Editing a minibinder against a Chitinophaga response regulator

The target is a response regulator transcription factor from Chitinophaga, possibly just one domain of it.

Target sequence: MKRILVIEDDLLMIHVVELIIQKEGHHADLAYNGKEAAMLLGTYDYDLVIADLKLPFPYLDDLSAQLRNQRARRPMPVILVLPAYFVMDSISSWFGMEAEEIIIRPFSPVELTSKIQALLN

Starting binder sequence: MKTLFELIYEAVEENIGDPDKALKAAFKVRENYKKKYGEPDLDSEEWENFKDSVYNLLAFLREEEQ

In silico complex, binder last:
């Protein structure tokens, strides 16, 4: 059993991702915004982060700092969830962090499961 | 008693074989919920996000049936 942080402001999508994680036998903490995500990262250690880039910009610096701090102490891969129109260079500039995997919305549950399995092995 | 997600889950599950019906049913649930609790209307970007989320839920439910 692993601990996974889901960062997603869409009430339906966050629970769909939670269901996928639970089906794989893992625990999901849910953060609806960057402020909640930063607080959870400061409180708990996570084995994986799944982040949707729709998050409000004002909290991105705090979130990025917490992600870098945890990644400096232990392995914590990141999956970024992106809309199909998103420009990859903007991600690097905006988030200040490199993700291990990227998944494009809409995605199949199998696609997300496969990425989770590859990263948590 | 039931959350909006639980109501939408049930509506999509009842229409698992027809994506258009599942989307319409999910939207009807949201509209009824909005009338009770005063949720704002969706703009065009929010509508696309709603559709994506419903389709992802539908995909999850279809994999559960296999």
């Amino acid at each position: 059993m692993k601990r996974i942080l889901v960062i997603e402001d869409d009430l339906l999508m966050i629970h769909v991702v939670e269901l996928i994680i639970q089906k794989e036998g893992h625990h999901a903490d849910l953060a609806y915004n960057g402020k909640e995500a930063a607080m959870l990262l400061g409180t708990y250690d996570y084995d994986l982060v799944i982040a949707d880039l729709k998050l409000p910009f004002p909290y991105l610096d705090d979130l990025s700092a917490q992600l870098r701090n945890q990644r400096a102490r232990r392995p914590m891969p990141v999956i970024l969830v992106l809309p199909a129109y998103f420009v990859m260079d903007s991600i690097s500039s905006w988030f200040g962090m490199e993700a291990e995997e990227i998944i494009i919305r809409p995605f199949s549950p199998v696609e997300l499961t496969s990425k989770i399995q590859a990263l948590l092995n | 008693m039931k959350t909006l997600f639980e109501l939408i889950y049930e509506a999509v599950e009842e229409n698992i074989g027809d994506p258009d019906k599942a989307l319409k049913a999910a939207f009807k649930v949201r509209e009824n919920y909005k009338k009770k609790y005063g949720e704002p209307d969706l703009d065009s970007e929010e509508w696309e996000n709603f559709k994506d989320s419903v389709y992802n839920l539908l995909a999850f439910l279809r994999e559960e049936e296999q």

Every structure and binding outcome here is predicted by computation, not measured.

Trial 1 makes two edits in the binder's third helix, Val54Pro and Glu63Arg. Val54 grazes target Leu12, while Glu63 rests against target Pro109 and hydrogen-bonds to the backbone of Val110. The pair appears severely detrimental to predicted binding and is dropped. No reliable bound arrangement emerges. Proline may well disrupt the helix, but its effect cannot be separated from the charge reversal.

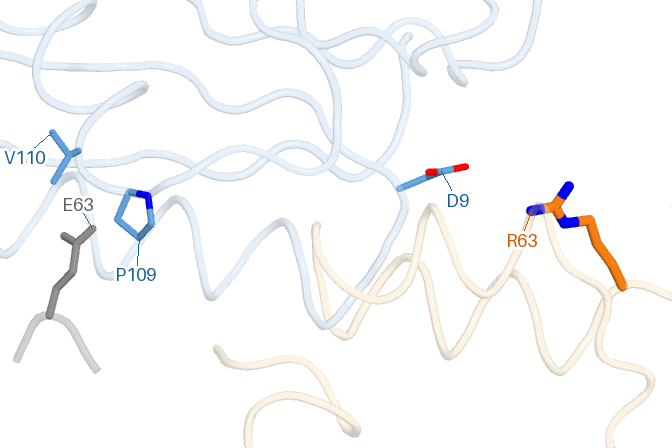
Glu63Arg overlaid on the earlier pose, with the old side chain gray, the new one orange, and target Asp9, Pro109 and Val110 blue. These views use one predicted model apiece and draw its polar contacts as dashes; the text counts only contacts that most of the models share.

Trial 2 is Glu45Phe, also in the third helix, where the glutamate lightly touches target Tyr85. Predicted binding moves sharply downward, so Glu45 stays. The binder can no longer be placed with confidence. This spot may prefer a polar side chain, though one faint contact hardly explains such a loss.

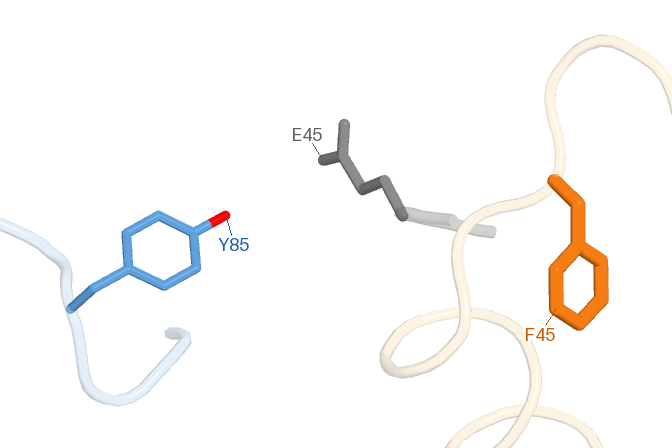
Glu45Phe overlaid on the earlier pose, beside target Tyr85.

Trial 3, Asn49Arg, changes a third-helix residue that brushes target Asp10 and Lys54. This variant is predicted to bind more tightly than the start and becomes the best design so far. Arg49 forms salt bridges with target Glu8, Asp9 and Asp52, and lies against Asp10 and Arg105. Putting a long, positive side chain into this acidic cluster probably outweighs repulsion from target Arg105.

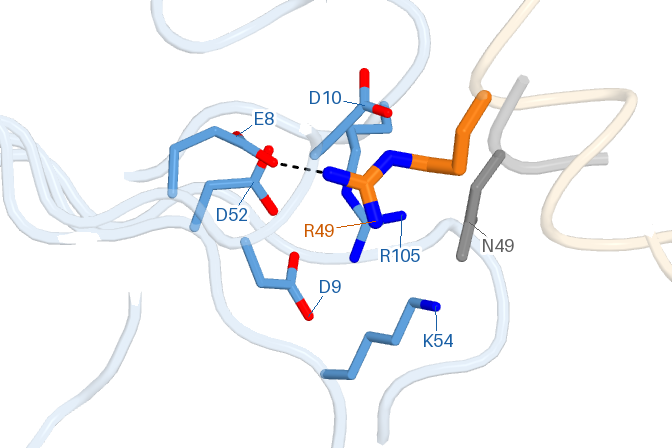
Asn49Arg among target Glu8, Asp9, Asp10, Asp52, Lys54 and Arg105.

Trial 4 is Ser53Pro. In the middle of the third helix, the serine sits against target Leu12 and Met13, hydrogen-bonding to Asp10 and the Met13 backbone. The modelled interface is less stable after the edit, which is discarded. Proline still touches Leu12 and Met13 but makes neither hydrogen bond. Binder Arg49 also loses its salt bridge to target Asp52, and binder Glu45 its hydrogen bond to target Tyr85, suggesting a distorted helix.

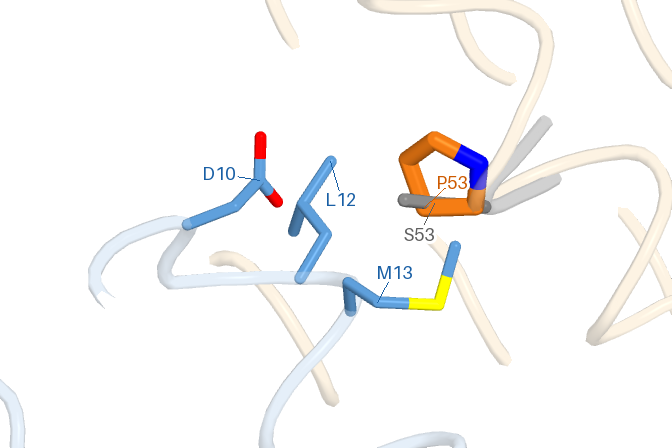
Ser53Pro with target Asp10, Leu12 and Met13.

Trial 5 combines Ser53Trp, at that same serine, with Phe60Leu, where the phenylalanine lies against target Leu19, Ile20 and Lys23. In the prediction, the combination appears very harmful to binding, and neither edit is kept. There is no trustworthy placement to inspect. Tryptophan may be too bulky for the serine's space, leucine may cover less of the target's helix, or both.

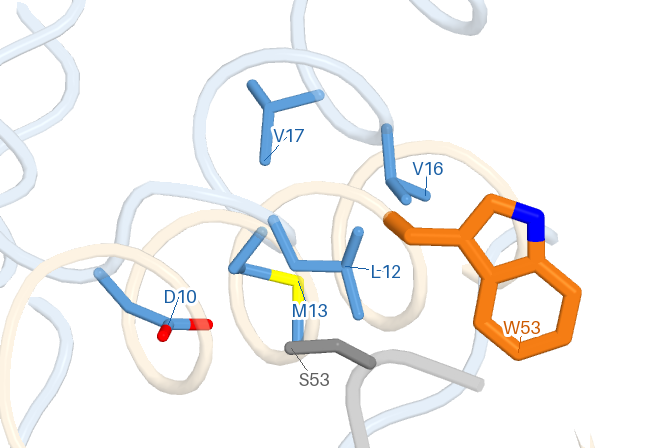
Ser53Trp overlaid on the earlier pose, near target Asp10, Leu12, Met13 and Val16.

Trial 6, Phe50Met, replaces a third-helix ring that presses on target Leu12. The direction for computed binding is steeply downward, and Phe50 remains. The binder settles in a different position, with Met50 just grazing target Leu11. The rigid ring likely helps seat the binder in a way that flexible methionine cannot.

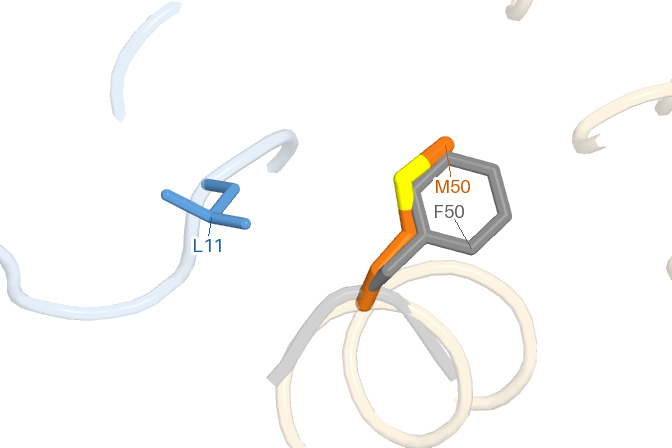
Phe50Met near target Leu11, with the old binder overlaid on the new pose.

Trial 7 pairs Lys24Glu with Asn56Thr. Lys24, in the second helix, has no lasting target contact. Asn56, in the third, touches target Met13 and Pro109 and hydrogen-bonds to the Phe107 backbone. The variant is expected to bind more tightly than the best design so far, and both edits carry forward.

Thr56 keeps the hydrogen bond and nestles against target Met13, Val16 and Phe107. Binder Asp52 gains a salt bridge to target Arg105, binder Phe60 reaches target Pro109, and binder Glu63 bonds to the target's Val110 backbone. Threonine's methyl group plausibly suits these greasy surroundings, though neither edit is tested alone.

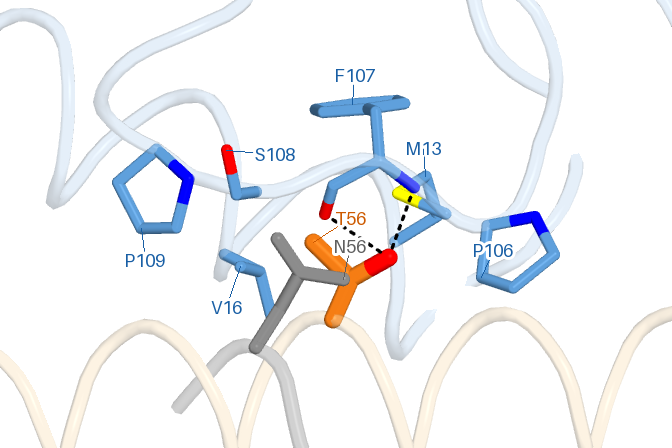
Asn56Thr with target Met13, Val16, Phe107 and Pro109.

Trial 8 makes Tyr37Asn and Ala59Gln. Tyr37, in the second helix, has no regular partner on the target, while Ala59, in the third, skims target Ser108 and Pro109. The predicted interface is more stable afterward, so both are kept. Gln59 lies more fully against Pro109, and binder Tyr55 and Phe60 pick up target Phe107 and Lys23, respectively. Some contacts disappear, including a salt bridge from binder Glu45 to target Lys54. Better coverage around Pro109 may explain the gain, but Tyr37Asn could contribute.

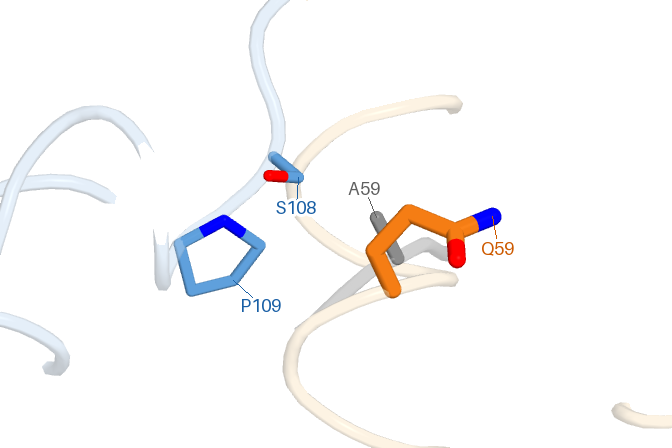
Ala59Gln beside target Ser108 and Pro109.

Trial 9 combines Ser53Ala and Glu65Ser. Ser53 hydrogen-bonds to target Asp10 and touches Leu12 and Met13, while Glu65, near the binder's end, makes no persistent contact. The pair appears beneficial to predicted binding and joins the best design so far. Ala53 retains the Leu12 and Met13 contacts without the hydrogen bond, which thus seems dispensable. Small, nonpolar and comfortable in helices, alanine may fit where proline does not, although credit cannot be divided between the two edits.

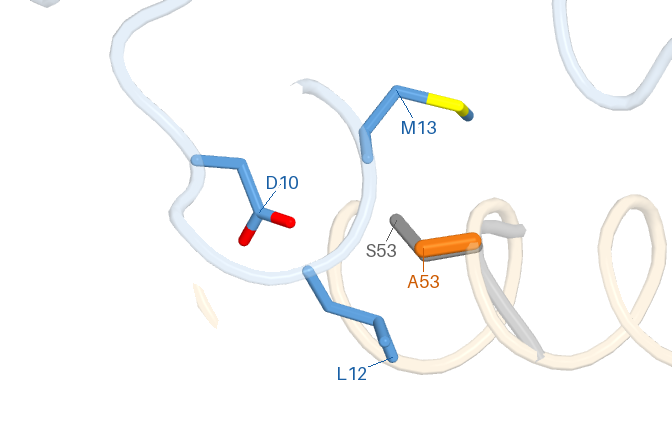
Ser53Ala with target Asp10, Leu12 and Met13.

Trial 10, Tyr55Phe, removes the hydroxyl from a third-helix ring lying on target Pro106 and Phe107. Predicted binding shows no clear movement, and Tyr55 stays. Phenylalanine touches the same two residues, so the hydroxyl probably adds little.

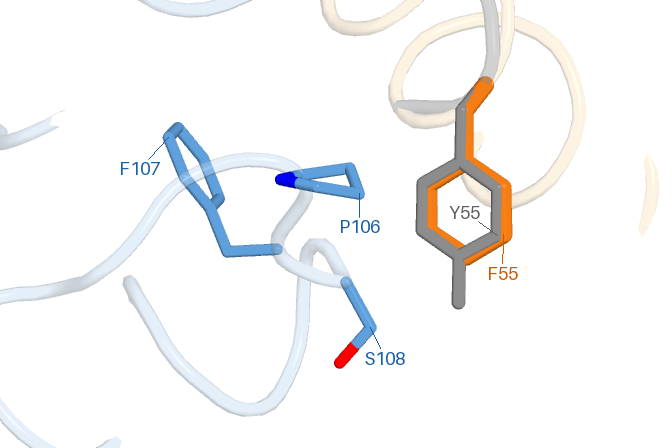
Tyr55Phe beside target Pro106, Phe107 and Ser108.

Trial 11 edits the first helix with Ile8Val and Tyr9Lys. Ile8 contacts target Leu12, and Tyr9 contacts target Leu19. By the prediction, this variant may well bind as tightly as the best design so far, and it is not adopted. Val8 still reaches Leu12, while Lys9 only brushes Leu19. These two positions seem to tolerate some loss of hydrophobic bulk.

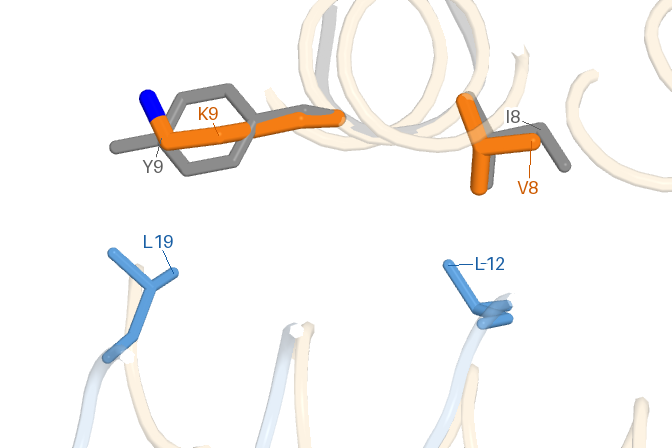
Ile8Val and Tyr9Lys with target Leu12 and Leu19.

Trial 12 joins Ser44Ala to Tyr55Phe. Ser44, early in the third helix, has no sustained target contact, and Tyr55 rests on target Pro106 and Phe107. The computed interface is plausibly as stable as before, and neither edit is retained. This time neither new residue holds a contact, hinting that the ring at position 55 contributes only modestly.

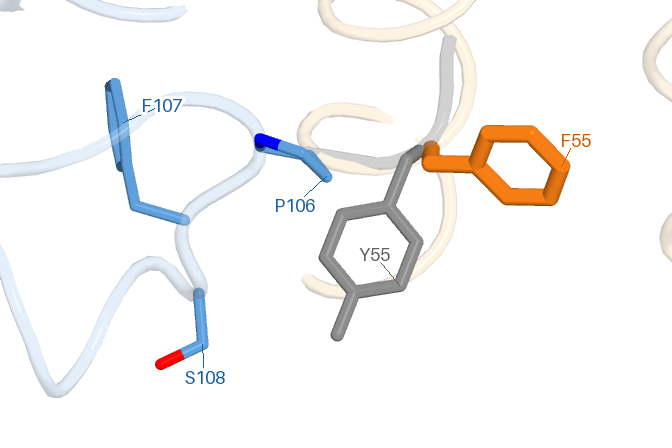
Tyr55Phe near target Pro106, Phe107 and Ser108.

Trial 13 makes Asp52Phe and Val54Leu. The binder's Asp52 touches target Arg105 and Pro106, forming a salt bridge with the arginine, and Val54 skims target Leu12. The edits appear detrimental to predicted binding and are set aside. Phe52 contacts target Met13, Arg105, Pro106 and Phe107, while Leu54 still only skims Leu12. However, the salt bridge is gone, as are binder Tyr55's contacts and Thr56's hydrogen bond. The new ring may cost more than it adds, though Leu54 could share the blame.

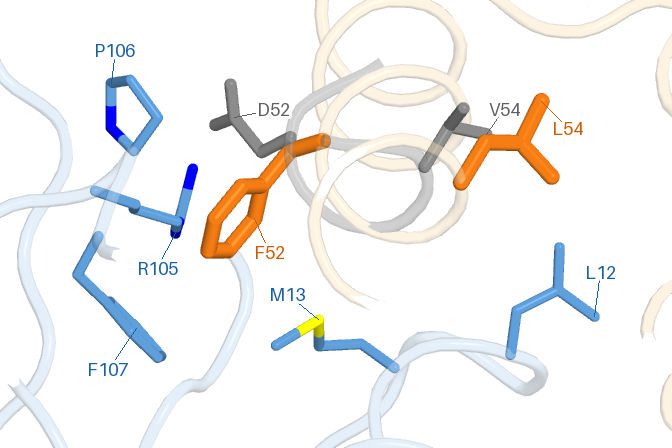
Asp52Phe and Val54Leu with target Leu12, Met13, Arg105, Pro106 and Phe107.

Trial 14, Ile16Leu, alters a binder loop residue with no lasting target contact. Expected binding stays about level, and Ile16 remains. Leucine does not engage the target either, which likely explains why this mild swap matters so little.

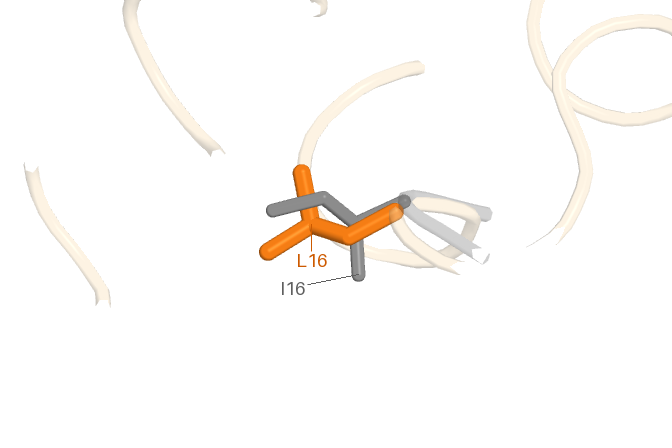
Ile16Leu, with no target residue close enough to draw.

Trial 15 is Lys35Ala, at a second-helix position without a regular target partner. Taken alone, the edit is predicted to leave binding about as tight as in the best design so far, and it is not kept. Ala35 also finds no partner. Binder Arg49 now sits near the similarly charged target Lys54, apparently at little cost.

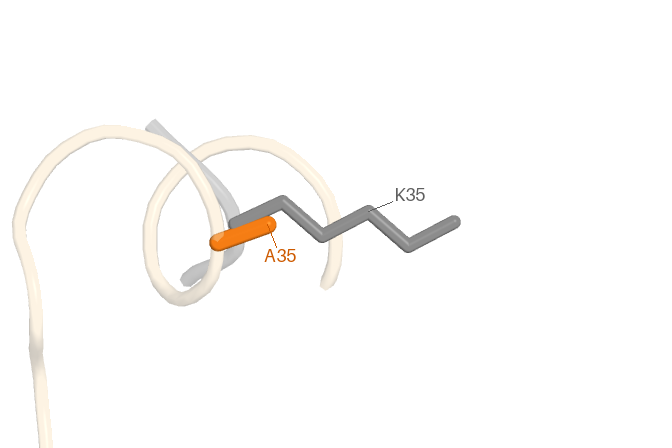
Lys35Ala, with no target residue near enough to show.

Trial 16 combines Arg49Asn and Tyr55Trp. Arg49 bridges to target Glu8, Asp9 and Asp52, and Tyr55 covers target Pro106 and Phe107. The modelled interface is about as stable as before, so the best design so far stands. Asn49 trades the salt bridges for a hydrogen bond to target Arg105, while Trp55 keeps the ring's contacts and adds target Ser108. The larger ring may offset the lost salt bridges, or arginine may matter less in this design than it does in trial 3.

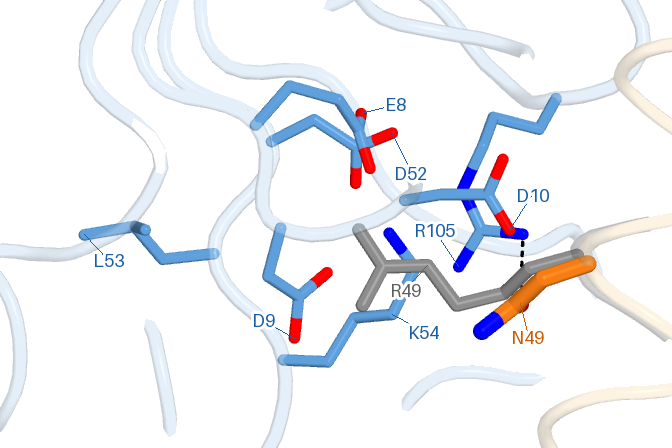
Arg49Asn among target Glu8, Asp9, Asp10, Asp52 and Arg105.

Trial 17 makes Arg49Asp and Gln59Ala, replacing the arginine in the target's acidic cluster and the glutamine on target Pro109. Together they appear to weaken predicted binding, and both are dropped. Asp49 forms salt bridges with target Lys54 and Arg105, and Ala59 still touches Pro109. Target Phe107, though, loses its contact with binder Tyr55 and its hydrogen bond with Thr56. A negative charge may be unwelcome beside so many acidic residues, but shortening residue 59 could also matter.

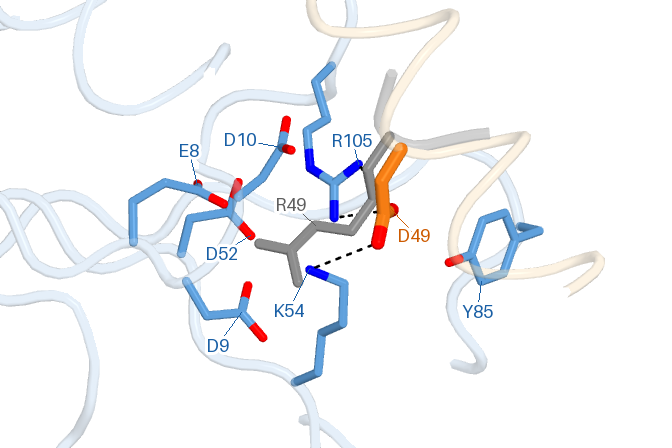
Arg49Asp among target Glu8, Asp9, Asp52, Lys54 and Arg105.

Trial 18 pairs Tyr55Phe with Glu63Leu. Tyr55 lies on target Pro106 and Phe107, and Glu63 on target Pro109. Computed binding moves in neither direction to speak of, and the edits are not carried forward. Both new residues preserve those contacts, suggesting that position 63 can meet Pro109 without a negative charge.

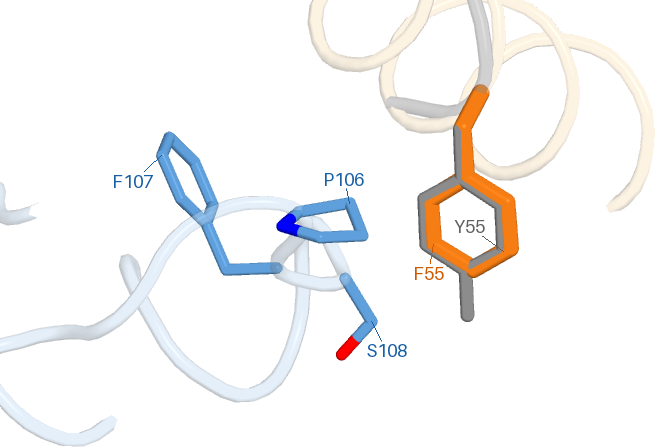
Tyr55Phe alongside target Pro106, Phe107 and Ser108.

The overall best is the design from trial 9, carrying Lys24Glu, Tyr37Asn, Asn49Arg, Ser53Ala, Asn56Thr, Ala59Gln and Glu65Ser. It is predicted to bind far better than the start, and its interface is modelled with confidence.

Final binder sequence: MKTLFELIYEAVEENIGDPDKALEAAFKVRENYKKKNGEPDLDSEEWERFKDAVYTLLQFLREESQ

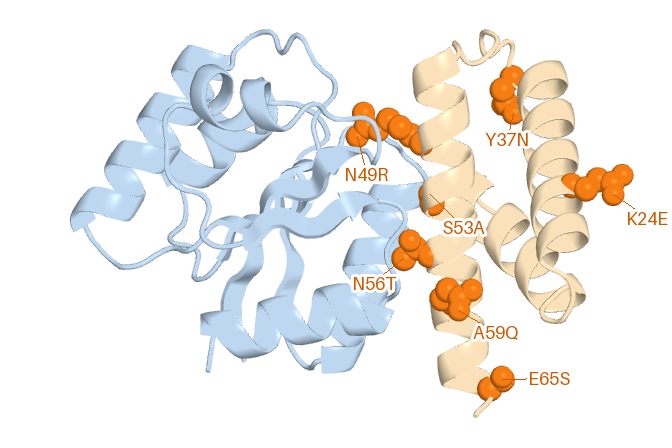
The final complex, with the target pale blue, the binder pale orange and side chains that differ from the start as orange spheres.

The predictions favor a binder whose third helix, helped by the first, covers the target's hydrophobic stretch of Leu12, Met13, Val16, Leu19 and Ile20. Binder Phe5, Ile8, Tyr9, Phe50, Ala53, Leu57 and Phe60 provide that cover. Position 50 strongly prefers phenylalanine to methionine, position 53 does best with a small side chain, and positions 8 and 9 are more forgiving.

Around this core, the predictions favor matched charges: binder Arg49 in the target's acidic cluster, binder Asp52 opposite target Arg105, and the unedited Glu46 and Glu64 opposite target Lys54 and Lys23. Arg49 is the only gain traced to a single edit, though asparagine does about as well when paired with Trp55. Along target Pro106 to Pro109, the favored designs place an aromatic ring at binder position 55, threonine at 56, glutamine at 59, and glutamate or leucine at 63.

The predictions argue against proline in the third helix and phenylalanine at 45. On the weaker evidence of paired edits, they also disfavor bulky rings at 52 or 53 and a negative charge at 49.